Swapping side chains in an antibody against an Lrp/AsnC family regulator

The surface this antibody Fv covers runs from a set of helices, bearing aromatic and charged side chains, across a short loop and onto neighboring strands. It belongs to an Lrp/AsnC family transcriptional regulator from Thermoprotei, and the sequence may represent just one domain. All structures and binding outcomes here come from computation, not measurement.

Target: MKELLKDEAEIKRRLCEGLTGPTLSLVLDRRLVDIEAVRKVILKYEVGNLIDSRLLPLKGEAEQSFVLVIRLKEKECVASCDEKCGSRDTMCFGDCFFECLSSIRDEVESKLCR

Starting antibody: VH: QVQLQESGPGLVKPSETLSLTCTVSGGSVTRPFFDWGWIRQPPGKGLEWIGSINDRRRTNYNPSLKSRVTISVDTSKNQFSLKMNSMTAADTAVYYCARFNQGFPELSERHPDFVIDYWGQGTLVTVSS VL: QSALTQPPSVSGAPGQRVAISCTGSSANINPEFGVHWYQQLPRTAPKLLIYGNDKRPSGVPDRFSGSQSGTSASLVITGLQPEDEADYFCQSYDVITNSWVFGTGTKVTVL

H: and L: mark the antibody's heavy and light chains, each numbered sequentially, and residues without a prefix are the target's. Each mutant is built on and compared with the incumbent, the best design so far.

1. What does H:D55→G do, given that this CDR-H2 aspartate forms a salt bridge with R105? It is expected to reduce affinity sharply, and the starting design stays. No reliable pose emerges for the mutant. Glycine cannot pair with R105 and also loosens the backbone, either of which could explain the loss.

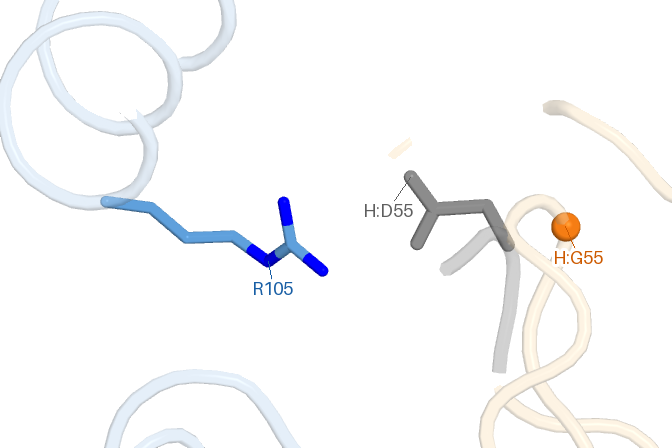
H:D55→G beside R105, with the old side chain in gray, the new one in orange and target residues in blue. Dashes in these pictures mark polar contacts in a single prediction; a bond that most other predictions lack is treated as absent in the text.

2. How does L:S26→T fare in CDR-L1, where serine hydrogen-bonds to the backbone of K59? Predicted affinity is essentially unchanged, so the swap is not kept. Threonine only grazes K59, and L:I96 loses contact with V67, suggesting that neither interaction counts for much.

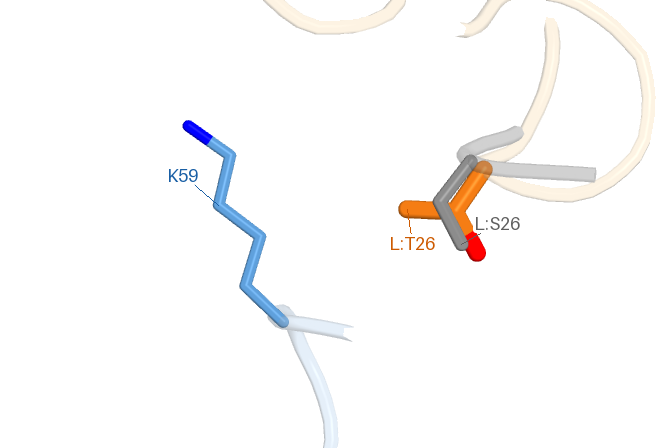
L:S26→T near K59, with the old binder overlaid on the new pose.

3. What happens when H:F33→L, H:N54→H, H:F104→Y and H:R110→V are combined? H:F33 in CDR-H1 rests on L24, F98, L101, S102 and R105, while H:N54 in CDR-H2 touches P22 and hydrogen-bonds to the backbone of T20 and G21. In CDR-H3, H:F104 lies against L24, E74, F97, F98 and L101, and H:R110 pairs with D82 and touches F93. The set is expected to hurt binding badly and is dropped. The mutant cannot be placed with confidence. Disturbed aromatic packing and a lost salt bridge are plausible causes, but no single swap can be blamed.

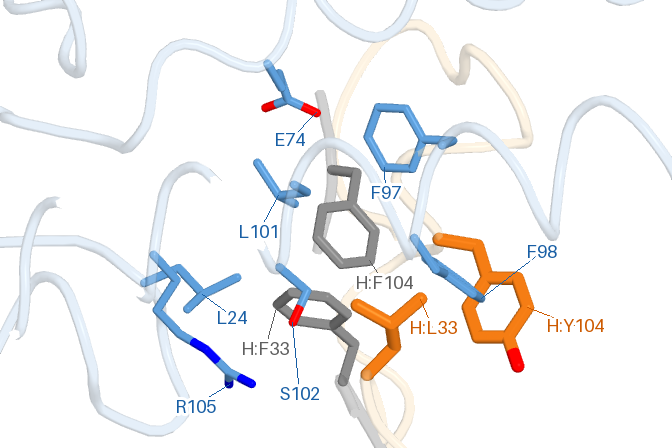
H:F104→Y and H:F33→L among L24, E74, F97, F98, L101, S102 and R105, with the mutant overlaid on the earlier design's pose.

4. Does H:D113→E matter, at a CDR-H3 position with no lasting target contact? It is expected to enhance affinity, and this mutant becomes the incumbent. Glutamate makes no steady contact either. Elsewhere, H:N54 gains packing on G21, H:P112 on E74 and L:S26 on L58, while H:Q102 lets go of P22, H:G103 of R71 and H:F104 of E74. The longer side chain may reposition the loop, though the contacts offer no clear explanation.

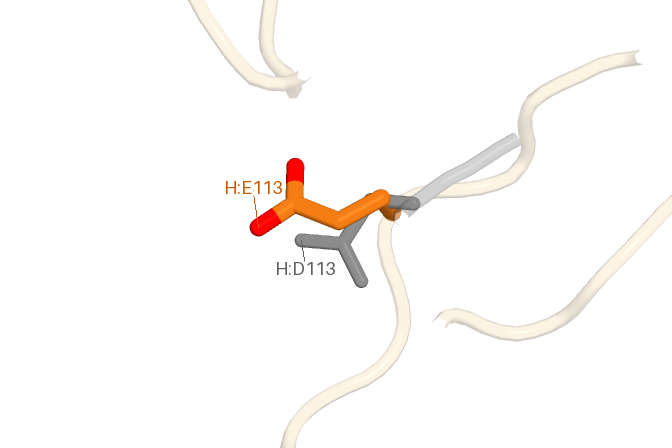
H:D113→E, with no target residue near enough to be drawn.

5. What comes of L:V95→W in CDR-L3, where valine just brushes V27, L58 and V67? A steep drop in affinity is predicted, and the incumbent stands. The mutant has no trustworthy pose, so contacts cannot say why. The large ring may be hard to accommodate with the surrounding loops as they are.

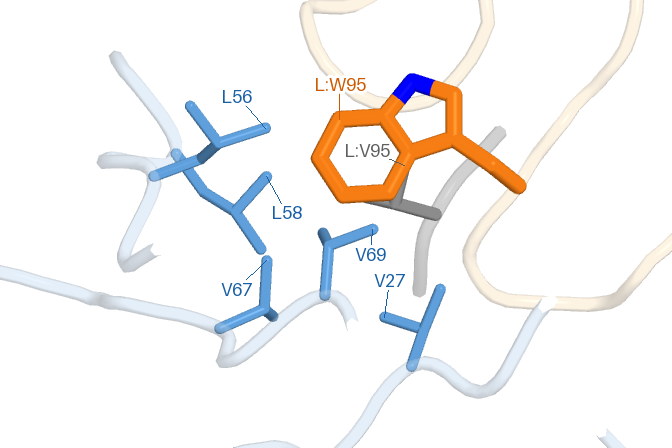
L:V95→W amid V27, L56, L58, V67 and V69.

6. How do H:P32→R, H:R58→Y, H:F114→S and L:I96→D work together? H:P32 in CDR-H1 skims F98 and R105, and H:R58 in CDR-H2 contacts T20 and G21, with a hydrogen bond to T20 and a salt bridge to E109. H:F114 in CDR-H3 leans on T23 and R71, and L:I96 in CDR-L3 on L58. The combination is expected to hurt, and none of it carries forward. In a shifted pose, H:R32 pairs with E99, L:D96 pairs with R14 and H:Y58 hydrogen-bonds to E109, but H:S114 hardly reaches P22 and T23. H:N54 also loses its hold on the T20–P22 loop. The new charge pairs apparently fail to repay these losses, although the swaps cannot be judged separately.

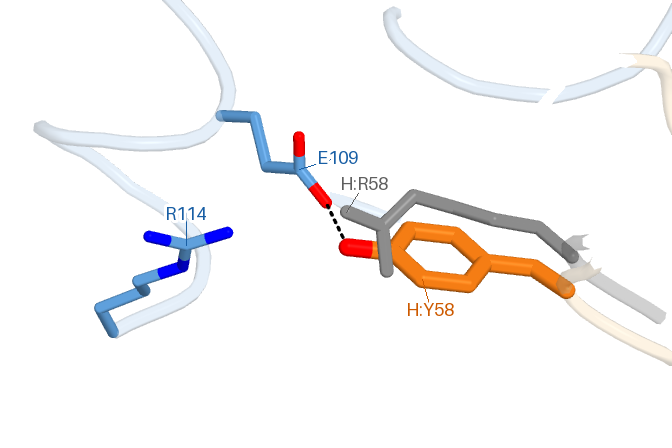
H:R58→Y with target residues E109 and R114, the old binder overlaid on the new pose.

7. What follows from H:R56→Y, when this CDR-H2 arginine forms salt bridges with D106 and E109 but lies against the similarly charged R105? The swap is expected to reduce affinity and is set aside. Tyrosine packs against T20, R105 and E109 and hydrogen-bonds to D106, while H:R58 loses its own salt bridge to E109. Pairing with the acids on this helix seems worth more than relieving the repulsion from R105.

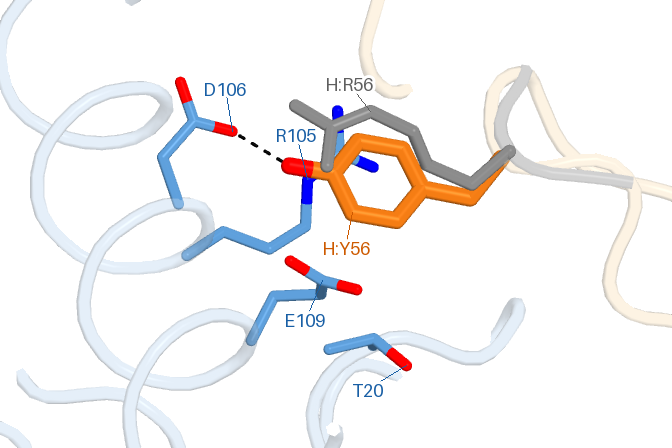
H:R56→Y beside T20, R105, D106 and E109.

8. What is the effect of L:F33→R, at a CDR-L1 phenylalanine in faint contact with R71? Binding is expected to suffer greatly, so phenylalanine stays. The new arginine puts positive charge close to R71, and contacts from H:N54 to G21, H:P112 to E74 and L:N30 to L56 disappear. Repulsion is a likely cause, perhaps with lost support from the ring.

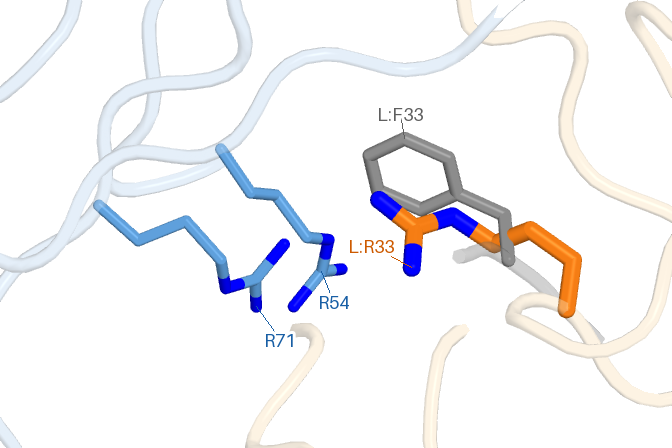
L:F33→R near R54 and R71.

9. What about H:N54→D, where the incumbent's asparagine hydrogen-bonds to the T20 backbone and touches G21 and P22? This is expected to reduce affinity by a wide margin and is not adopted. Aspartate keeps only the P22 contact, and H:R58 stops packing on T20. The side chains are similar in shape, but aspartate lacks the amide that can donate a hydrogen bond to a backbone carbonyl, which probably matters at this loop.

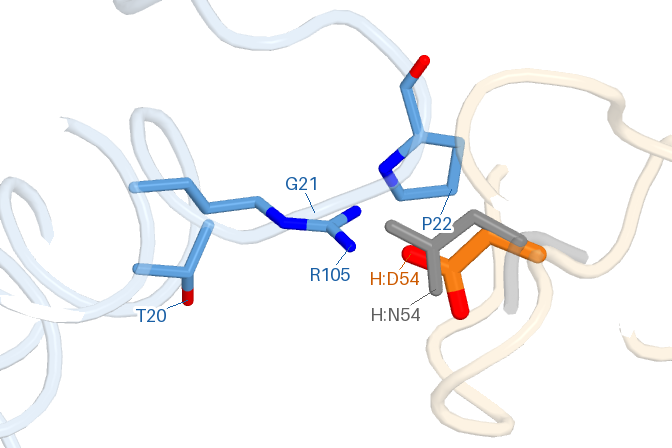
H:N54→D with T20, G21, P22 and R105.

10. Does H:P32→A alter anything, with proline lightly touching F98 and R105? It is expected neither to help nor to hurt appreciably, and the incumbent remains. Alanine just brushes R105, so the proline ring seems to contribute little.

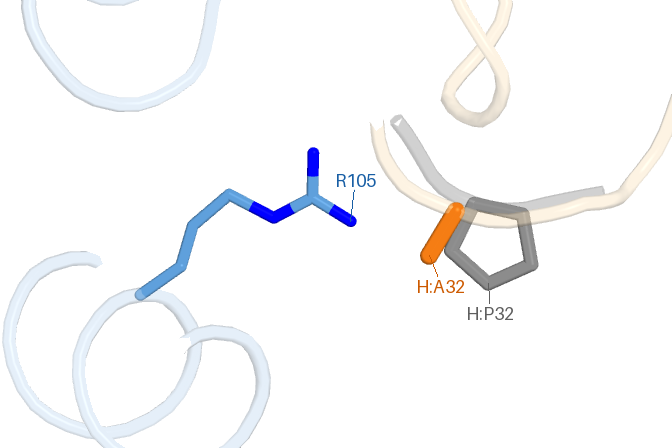
H:P32→A near R105.

11. How does H:D35→E play out in CDR-H1, where aspartate sits against P22? Predicted affinity falls, and aspartate is retained. Glutamate still touches P22. Around it, H:Q102 gains contact with P22, H:F104 with L24 and H:P105 with R71, while H:N54 loses G21 and H:P112 loses E74. The extra length may nudge its neighbors, but this mixed exchange does not clearly account for the result.

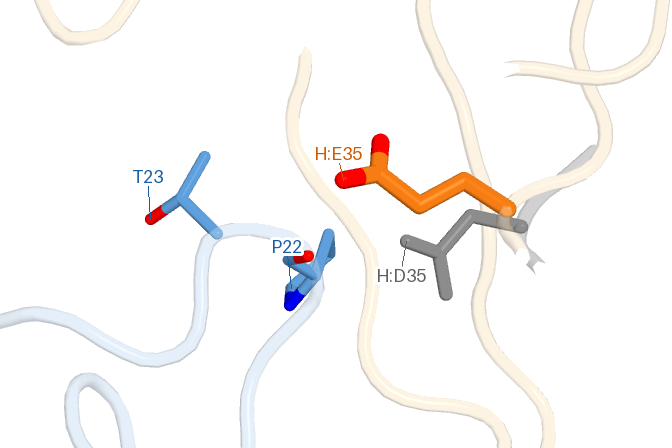
H:D35→E beside P22 and T23.

12. What does L:V95→L bring to the valine's glancing contact with V27, L58 and V67? It is expected to help, giving a new incumbent. Leucine packs against V27 and V67, and its added reach probably fills this hydrophobic patch better. Farther away, H:R110 gains a hydrogen bond to the G86 backbone and H:P112 moves from E74 to V78, although the H:N54 contact with G21 and the L:N30 contact with L56 lapse.

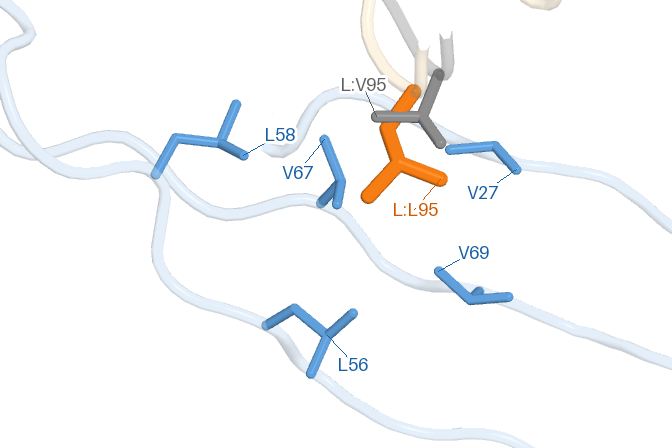
L:V95→L amid V27, L56, L58, V67 and V69.

13. What results from H:R57→G, at a CDR-H2 arginine with no stable target contact? Affinity is expected to stay about level, so the incumbent is kept. Glycine makes no steady contact either, and H:P112 comes away from F97. Unlike its neighbor H:R56, this arginine appears dispensable.

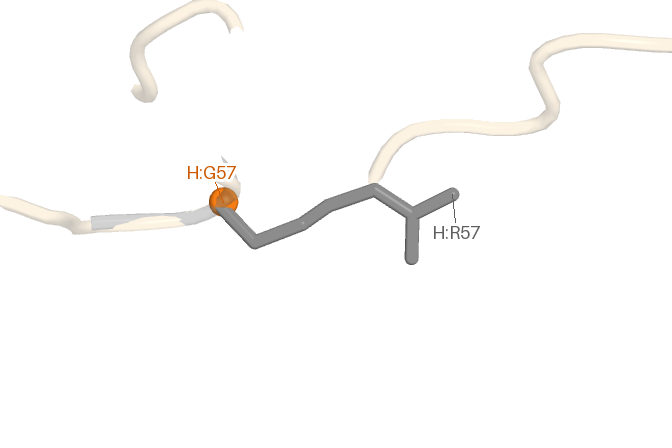
H:R57→G, with no target residue within drawing range.

14. What happens with H:S108→Q, H:F114→L, H:I116→N and L:L95→W together? In CDR-H3, H:S108 and H:I116 have no steady target contact and H:F114 rests on T23, while L:L95 lies against V27 and V67. The set is expected to enhance affinity and becomes the incumbent. The pose shifts, with L:W95 spreading over T23, S25, L56 and V69 and hydrogen-bonding through its backbone to S25. H:L114 settles on T90 and G94, while H:Q108 and H:N116 still lack steady contacts. H:R31 gains a salt bridge to D95, and H:F33 trades L24 for G21 and P22 as H:D35 and H:N54 leave P22. Tryptophan alone was predicted to hurt badly in mutant 5, so the CDR-H3 swaps may permit a pose that accommodates it, but no single swap can take the credit.

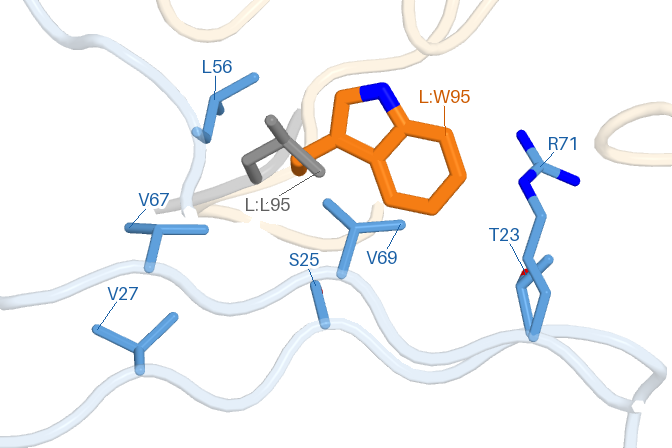
L:L95→W with T23, S25, V27, L56, V67, V69 and R71.

Mutant 14 is the best design overall, with a confidently modelled interface and much stronger predicted binding than the start. It carries H:S108→Q, H:D113→E, H:F114→L, H:I116→N and L:V95→W.

Final antibody: VH: QVQLQESGPGLVKPSETLSLTCTVSGGSVTRPFFDWGWIRQPPGKGLEWIGSINDRRRTNYNPSLKSRVTISVDTSKNQFSLKMNSMTAADTAVYYCARFNQGFPELQERHPELVNDYWGQGTLVTVSS VL: QSALTQPPSVSGAPGQRVAISCTGSSANINPEFGVHWYQQLPRTAPKLLIYGNDKRPSGVPDRFSGSQSGTSASLVITGLQPEDEADYFCQSYDWITNSWVFGTGTKVTVL

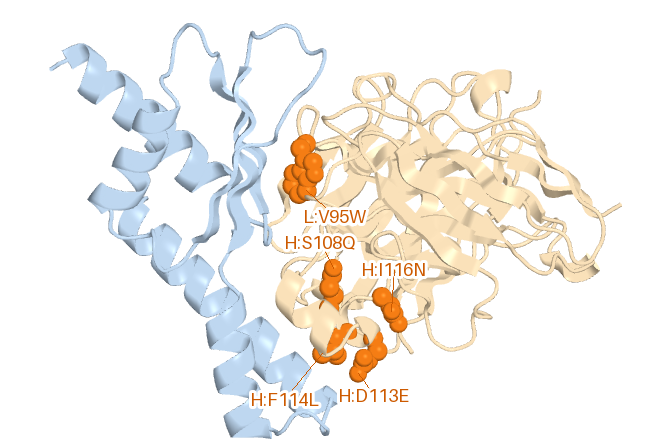
The final complex, with the target in pale blue, the binder in pale orange and side chains that differ from the start as orange spheres.

What does this target want from a binder? The predictions favor hydrophobic cover for the helical patch around F93, F97, F98 and L101, supplied by H:F33, H:F104 and H:L107, though none of these was tested alone. Around it they favor matched charges: an acid at H:55 for R105 and arginine at H:56 for D106 and E109. The final model also pairs H:R31 with D95, H:R110 with D82 and L:E32 with R54. Beside T20 the neutral amide of H:N54 is preferred, and glutamate does better than aspartate at H:113 for unclear reasons. The strand surface suits a hydrophobic side chain larger than valine at L:95, either leucine or, in company with the CDR-H3 swaps, tryptophan.

The predictions weigh against removing the charge at H:55 or H:56, placing an acid at H:54, lengthening H:D35, putting positive charge at L:33 near R71, and introducing tryptophan at L:95 on its own.